Interviewer: The target is a lactoylglutathione lyase-like protein from Pseudomonadota.

Target sequence: MSDLDISMGPINHVAMAVKDWRATAKSYAKLMGIKTWRVMEISSDMMETSEYYGEPAEFVWISAFARMGDTLIELCEPVSGKTVFDDFVKEHGDGMQHVGDLSHPNPLELVKEYTRQGVKVGNYCNIAGVAELYYLDTREQLGGMFLEVVAPPTYARIADLGEDVTFD

Starting minibinder: SFKEEHYEASAELRELLEEAAAKLAANPDDPDVPFDADEVAHILEVLDKHLALVEGSSPDGEDIPEKKREFIILFLKFQISELQQ

All structures and outcomes here are computed predictions, unconfirmed by measurement. What does Leu17Phe+Leu74Ile do to the binder?

Designer: It comes out behind in the prediction. Originally, binder Leu17 in helix 1 rests against target Pro152, and binder Leu74 in helix 3 against target Leu161. The candidate has no reliable docking position. Both replacements stay hydrophobic, so shape may be the problem, though either could be responsible.

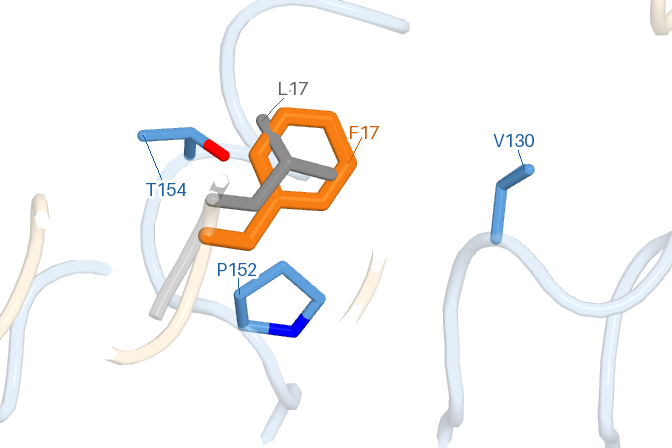
Binder Leu17Phe near target Val130, Pro152 and Thr154, with the old side chain gray, the new one orange and target residues blue. The close-ups each come from a single predicted structure, whose polar contacts are dashed; the text goes by what most predictions agree on, which may be fewer bonds.

Interviewer: What about Leu17Glu+Glu82Ala?

Designer: This is inferior to the start by the score, and its placement is uncertain. Glutamate brings charge to a nonpolar contact with target Pro152, while alanine cannot keep the salt bridge from binder Glu82, in helix 3, to target Arg157. Either might be costly.

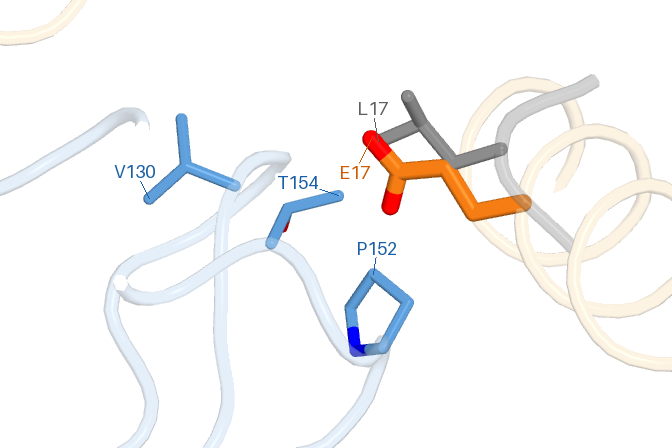
Binder Leu17Glu near target Val130, Pro152 and Thr154.

Interviewer: And Phe71Leu+Glu82Gln?

Designer: The pair is expected to hurt, and no dependable complex emerges. Binder Phe71, in helix 3, nestles among target Met40, Met46, Ile127, Ala128, Ile158 and Leu161. Leucine probably fills that hydrophobic patch less fully, but glutamine also gives up the charge facing target Arg157.

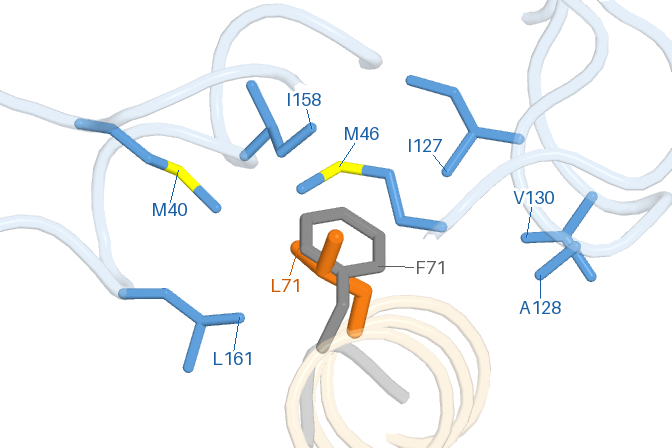
Binder Phe71Leu among target Met40, Met46, Ile127, Ile158 and Leu161.

Interviewer: How does Leu17Phe+Glu82Asn fare?

Designer: It falls behind in the prediction, so the start remains the running best. It enlarges the side chain against target Pro152 and removes the charge paired with target Arg157. Without a trustworthy arrangement, the new contacts are unknown.

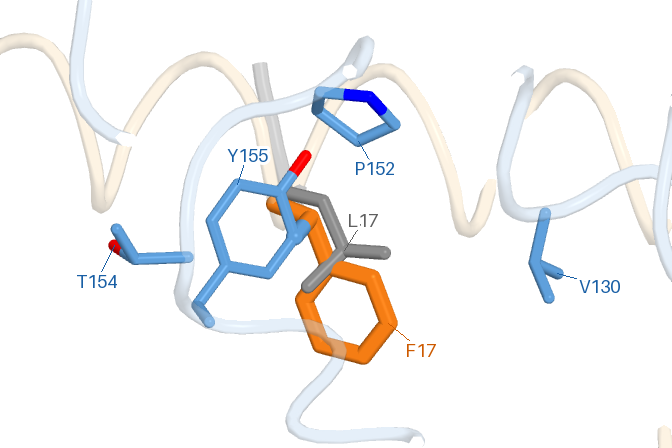
Binder Leu17Phe near target Val130, Pro152, Thr154 and Tyr155.

Interviewer: What happens with Glu15Ala+Ala20Leu?

Designer: This candidate is superior by the score and becomes the running best. Neither helix 1 position keeps a contact with the target, before or after, so contacts do not explain the gain. Alanine and leucine both suit helices and might support the binder's own fold.

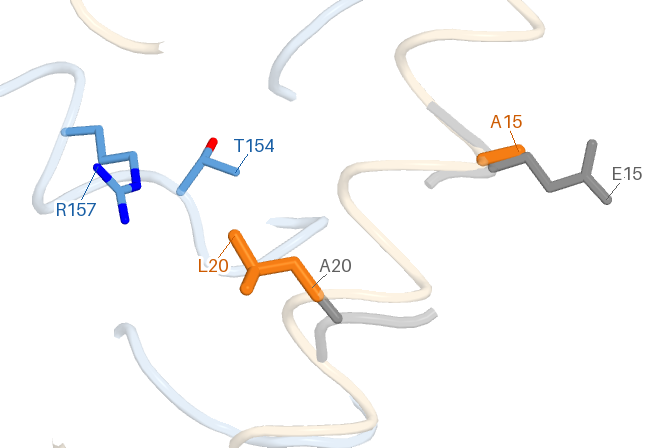
Binder Glu15Ala+Ala20Leu with target Thr154 and Arg157.

Interviewer: And adding Phe75Tyr+Lys77Leu?

Designer: That comes out far ahead in the prediction, and both helix 3 replacements carry forward. Binder Phe75 touches target Val130 and Leu161, whereas the more polar tyrosine keeps only Val130. Binder position 77 has no lasting target contact either way.

The binder also shifts. Its helix 1 residues Arg14, Leu17 and Ala21 leave target Glu132, Pro152 and Pro153, respectively. In helix 2, binder His42 now hydrogen-bonds to the backbone of target Val130 and lies against target Pro152, while binder Val46 meets that same valine. This new seating may explain the gain, but neither replacement can be credited alone.

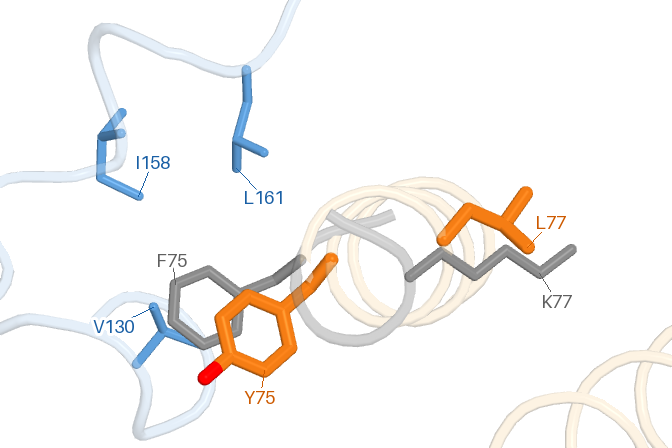
Binder Phe75Tyr+Lys77Leu with target Val130, Ile158 and Leu161.

Interviewer: What does Ile43Val+Phe78Lys do?

Designer: It is expected to hurt greatly. Binder Phe78, in helix 3, lies across target Arg157, Asp160 and Leu161, and lysine keeps only the latter two. Trading a broad ring for a positive charge near arginine may be unfavorable. Binder position 43, in helix 2, makes no stable target contact with either residue, though shrinking it could disturb the fold.

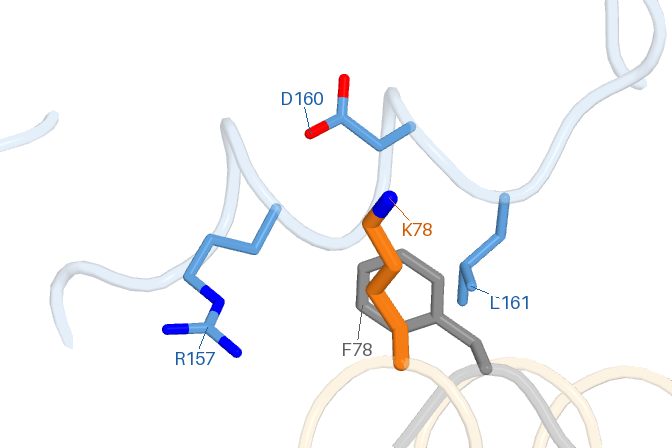
Binder Phe78Lys beside target Arg157, Asp160 and Leu161.

Interviewer: How about Lys68Tyr+Leu74Lys?

Designer: The prediction puts it ahead, making it the running best. In helix 3, binder Lys68 touches only target Met46 at this stage, while tyrosine reaches Met47 and Ala128 too. Binder Lys74 preserves leucine's contact with target Leu161 and adds a salt bridge to target Glu163. Lysine's hydrocarbon stem and charged tip plausibly suit this boundary between nonpolar and acidic surface. Both replacements may contribute.

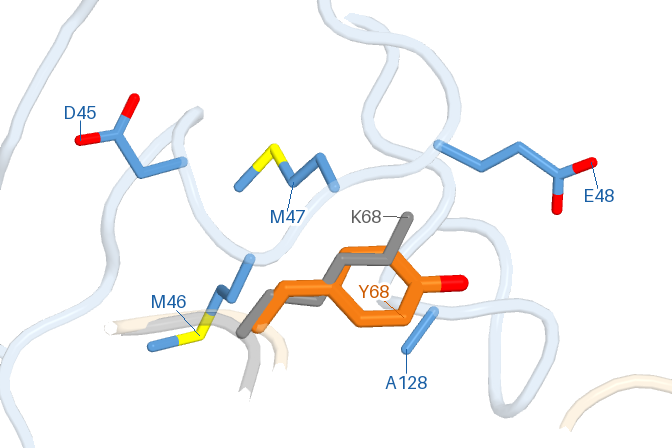
Binder Lys68Tyr beside target Met46, Met47, Glu48 and Ala128.

Interviewer: What about Ser10Ala+Lys67Pro?

Designer: By the score, it is far inferior. Binder Lys67, in helix 3, forms a salt bridge with target Glu41 and leans on target Asp45. Proline does neither and may distort the helix. The binder moves, and its Tyr68 loses target Met47. Binder position 10, in helix 1, has no persistent target contact in either form.

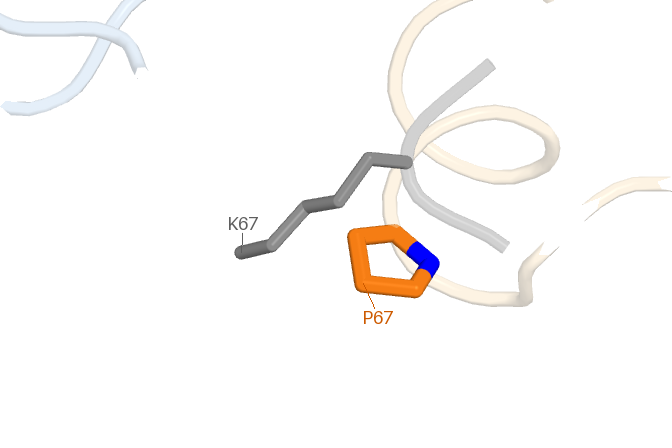
Binder Lys67Pro, with the old binder overlaid on the new pose and no target residue near enough to draw.

Interviewer: And Glu12Lys+Gln79Met?

Designer: It comes out about level in the prediction, so the running best stays. Neither binder position, 12 in helix 1 or 79 in helix 3, consistently engages the target before or after, which may explain the tolerance.

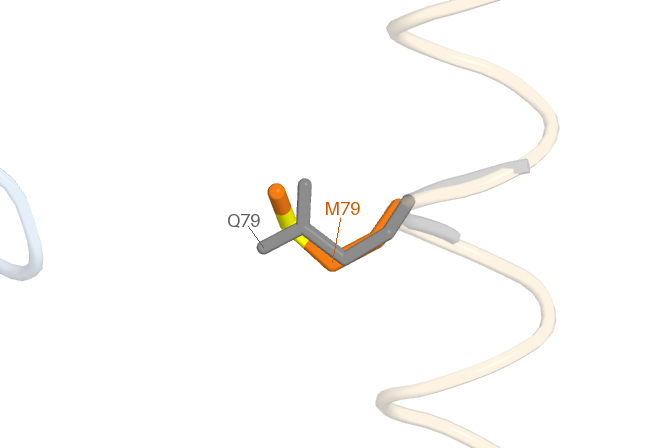
Binder Gln79Met, with no target residue close enough to show.

Interviewer: What follows from Lys49Glu+Tyr68Met?

Designer: The candidate lands behind in the prediction. Binder Lys49, in helix 2, forms a salt bridge with target Glu48 and rests on target Gly129. Glutamate loses the bridge, only grazes the glycine and may be repelled by its fellow acid. Binder Met68 retains target Met46 and Met47 but loses Ala128, another possible cost.

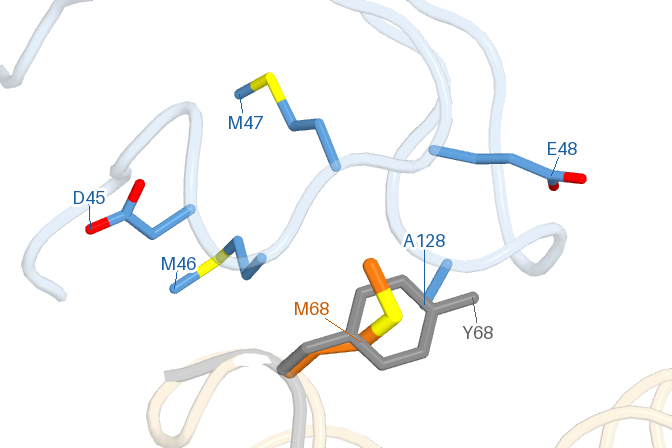
Binder Tyr68Met beside target Met46, Met47, Glu48 and Ala128.

Interviewer: How does Leu44Phe+Lys49Arg compare?

Designer: It is much inferior by the score and cannot be placed reliably. Arginine keeps the charge that pairs with target Glu48, but its larger tip may fit poorly. Binder Leu44, in helix 2, has no regular target contact, so phenylalanine there might act through the fold.

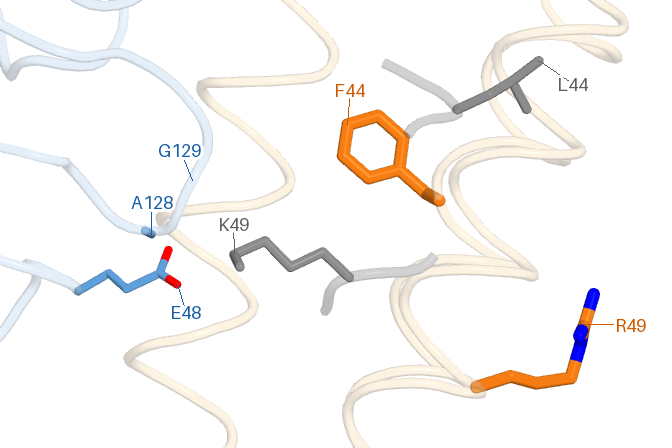
Binder Leu44Phe+Lys49Arg overlaid on the earlier design's pose, with target Glu48, Ala128 and Gly129.

Interviewer: What about Phe71Ser+Phe78Gln?

Designer: These are expected to hurt badly, and the docking becomes uncertain. Binder Phe71 covers target Met46, Ile127, Ala128, Val130 and Leu161 in the running best, and binder Phe78 covers target Asp160 and Leu161. Smaller, polar side chains probably cannot bury this largely hydrophobic surface as the rings do.

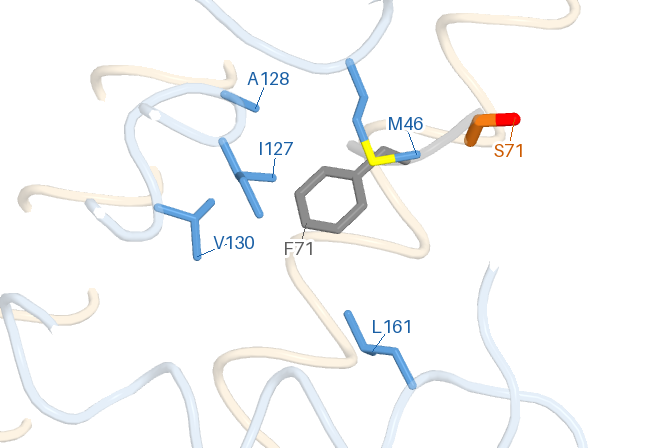
Binder Phe71Ser overlaid on the earlier design's pose, among target Met46, Ile127, Ala128, Val130 and Leu161.

Interviewer: And Phe35Val+Tyr68Trp?

Designer: That comes out far behind in the prediction. Binder Phe35, in a loop, lies against target Arg157, a contact valine loses. Binder Trp68 keeps tyrosine's partners and adds target Glu48, but the binder shifts. Its His6 hydrogen-bonds to the backbone of target Ala128 and its Tyr7 to target Glu48, while its His42 and Val46 lose their hold on target Val130, and the histidine also leaves target Pro152. The new contacts apparently fail to repay those losses.

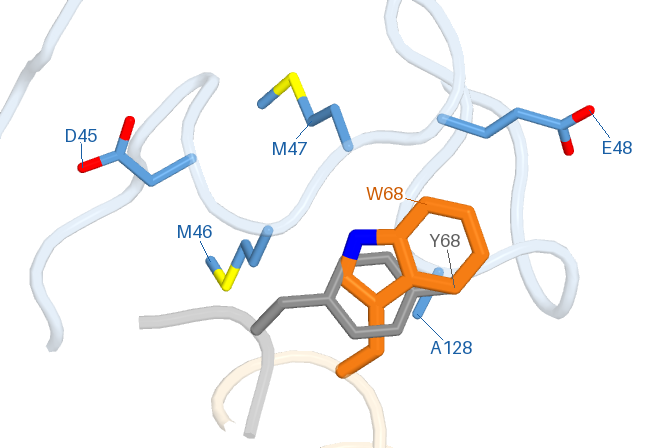
Binder Tyr68Trp beside target Met46, Met47, Glu48 and Ala128.

Interviewer: What does Lys49Arg+Tyr75Phe give?

Designer: A far inferior candidate by the score, with no convincing placement. It alters the partner of target Glu48 and removes the hydroxyl from the ring against target Val130. Both candidates containing binder Arg49 fare badly, which casts suspicion on arginine, but neither isolates it.

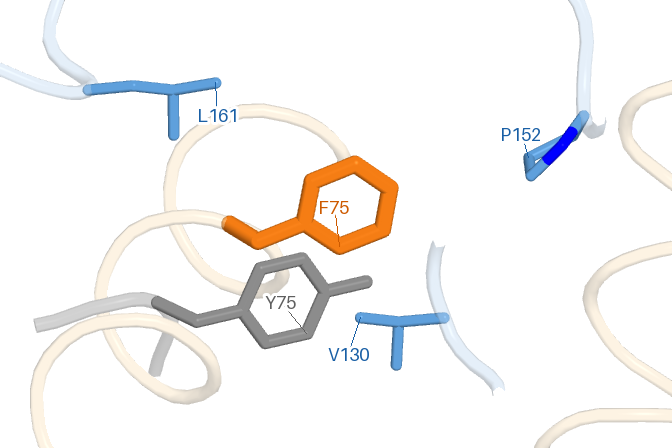
Binder Tyr75Phe near target Val130, Pro152 and Leu161.

Interviewer: How about Val46Gly+Lys67Leu?

Designer: It is expected to hurt severely. Binder Gly46 loses valine's contact with target Val130 and just brushes target Gly129. Binder Leu67 loses the bridge to target Glu41, only skimming target Ser43, Asp45 and Met46.

Binder His42 and His50 lose their hydrogen bonds to the target backbone at Val130 and Ala128, and binder Tyr68 leaves target Met47. That tyrosine instead bonds to the backbone of target Ala128, and binder His50 settles against target Gly129, apparently without compensating. Glycine may also loosen helix 2.

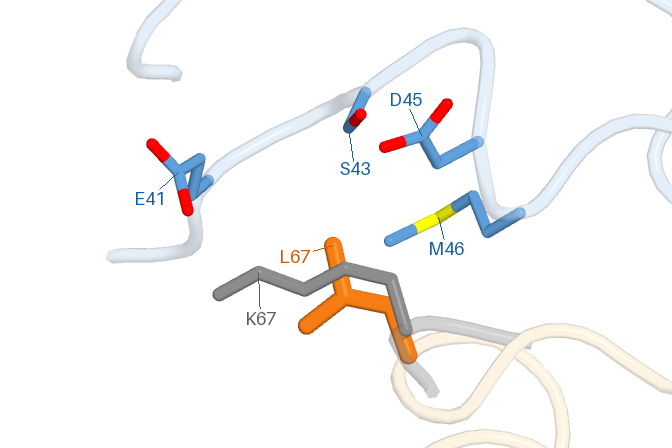
Binder Lys67Leu near target Glu41, Ser43, Asp45 and Met46.

Interviewer: Which design is best overall?

Designer: The one carrying Glu15Ala+Ala20Leu+Lys68Tyr+Leu74Lys+Phe75Tyr+Lys77Leu. It comes out far ahead of the start in the prediction, with a confidently modelled interface.

Final sequence: SFKEEHYEASAELRALLEELAAKLAANPDDPDVPFDADEVAHILEVLDKHLALVEGSSPDGEDIPEKYREFIIKYLLFQISELQQ

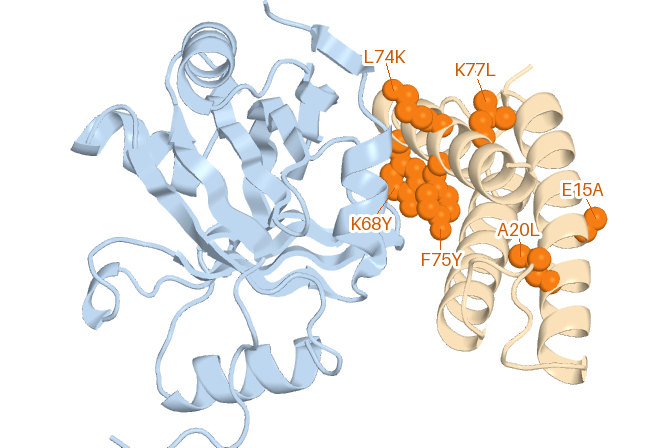
The whole final complex, with the target pale blue, the binder pale orange and side chains that differ from the start as orange spheres.

Interviewer: What does this target want from a binder?

Designer: The predictions favor an aromatic face on binder helix 3: Phe71 in the hydrophobic patch around target Ile127, Tyr68 against target Met46, Met47 and Ala128, Tyr75 on target Val130, and Phe78 over target Asp160 and Leu161. Around it, they favor lysines at binder positions 49, 67 and 74, paired with target Glu48, Glu41 and Glu163.

Binder helix 2 supplies a compact hydrophobe, Val46, and two hydrogen bonds to the target backbone, from His42 and His50. Binder Phe35 and Glu39 meet target Arg157 with a ring and an opposite charge.

Because the replacements come in pairs, individual preferences remain inferences. Still, the predictions argue against smaller or polar residues at binder positions 71 and 78, replacing the lysines at 49 and 67, glycine at 46, and gaining contacts elsewhere at the expense of helix 2.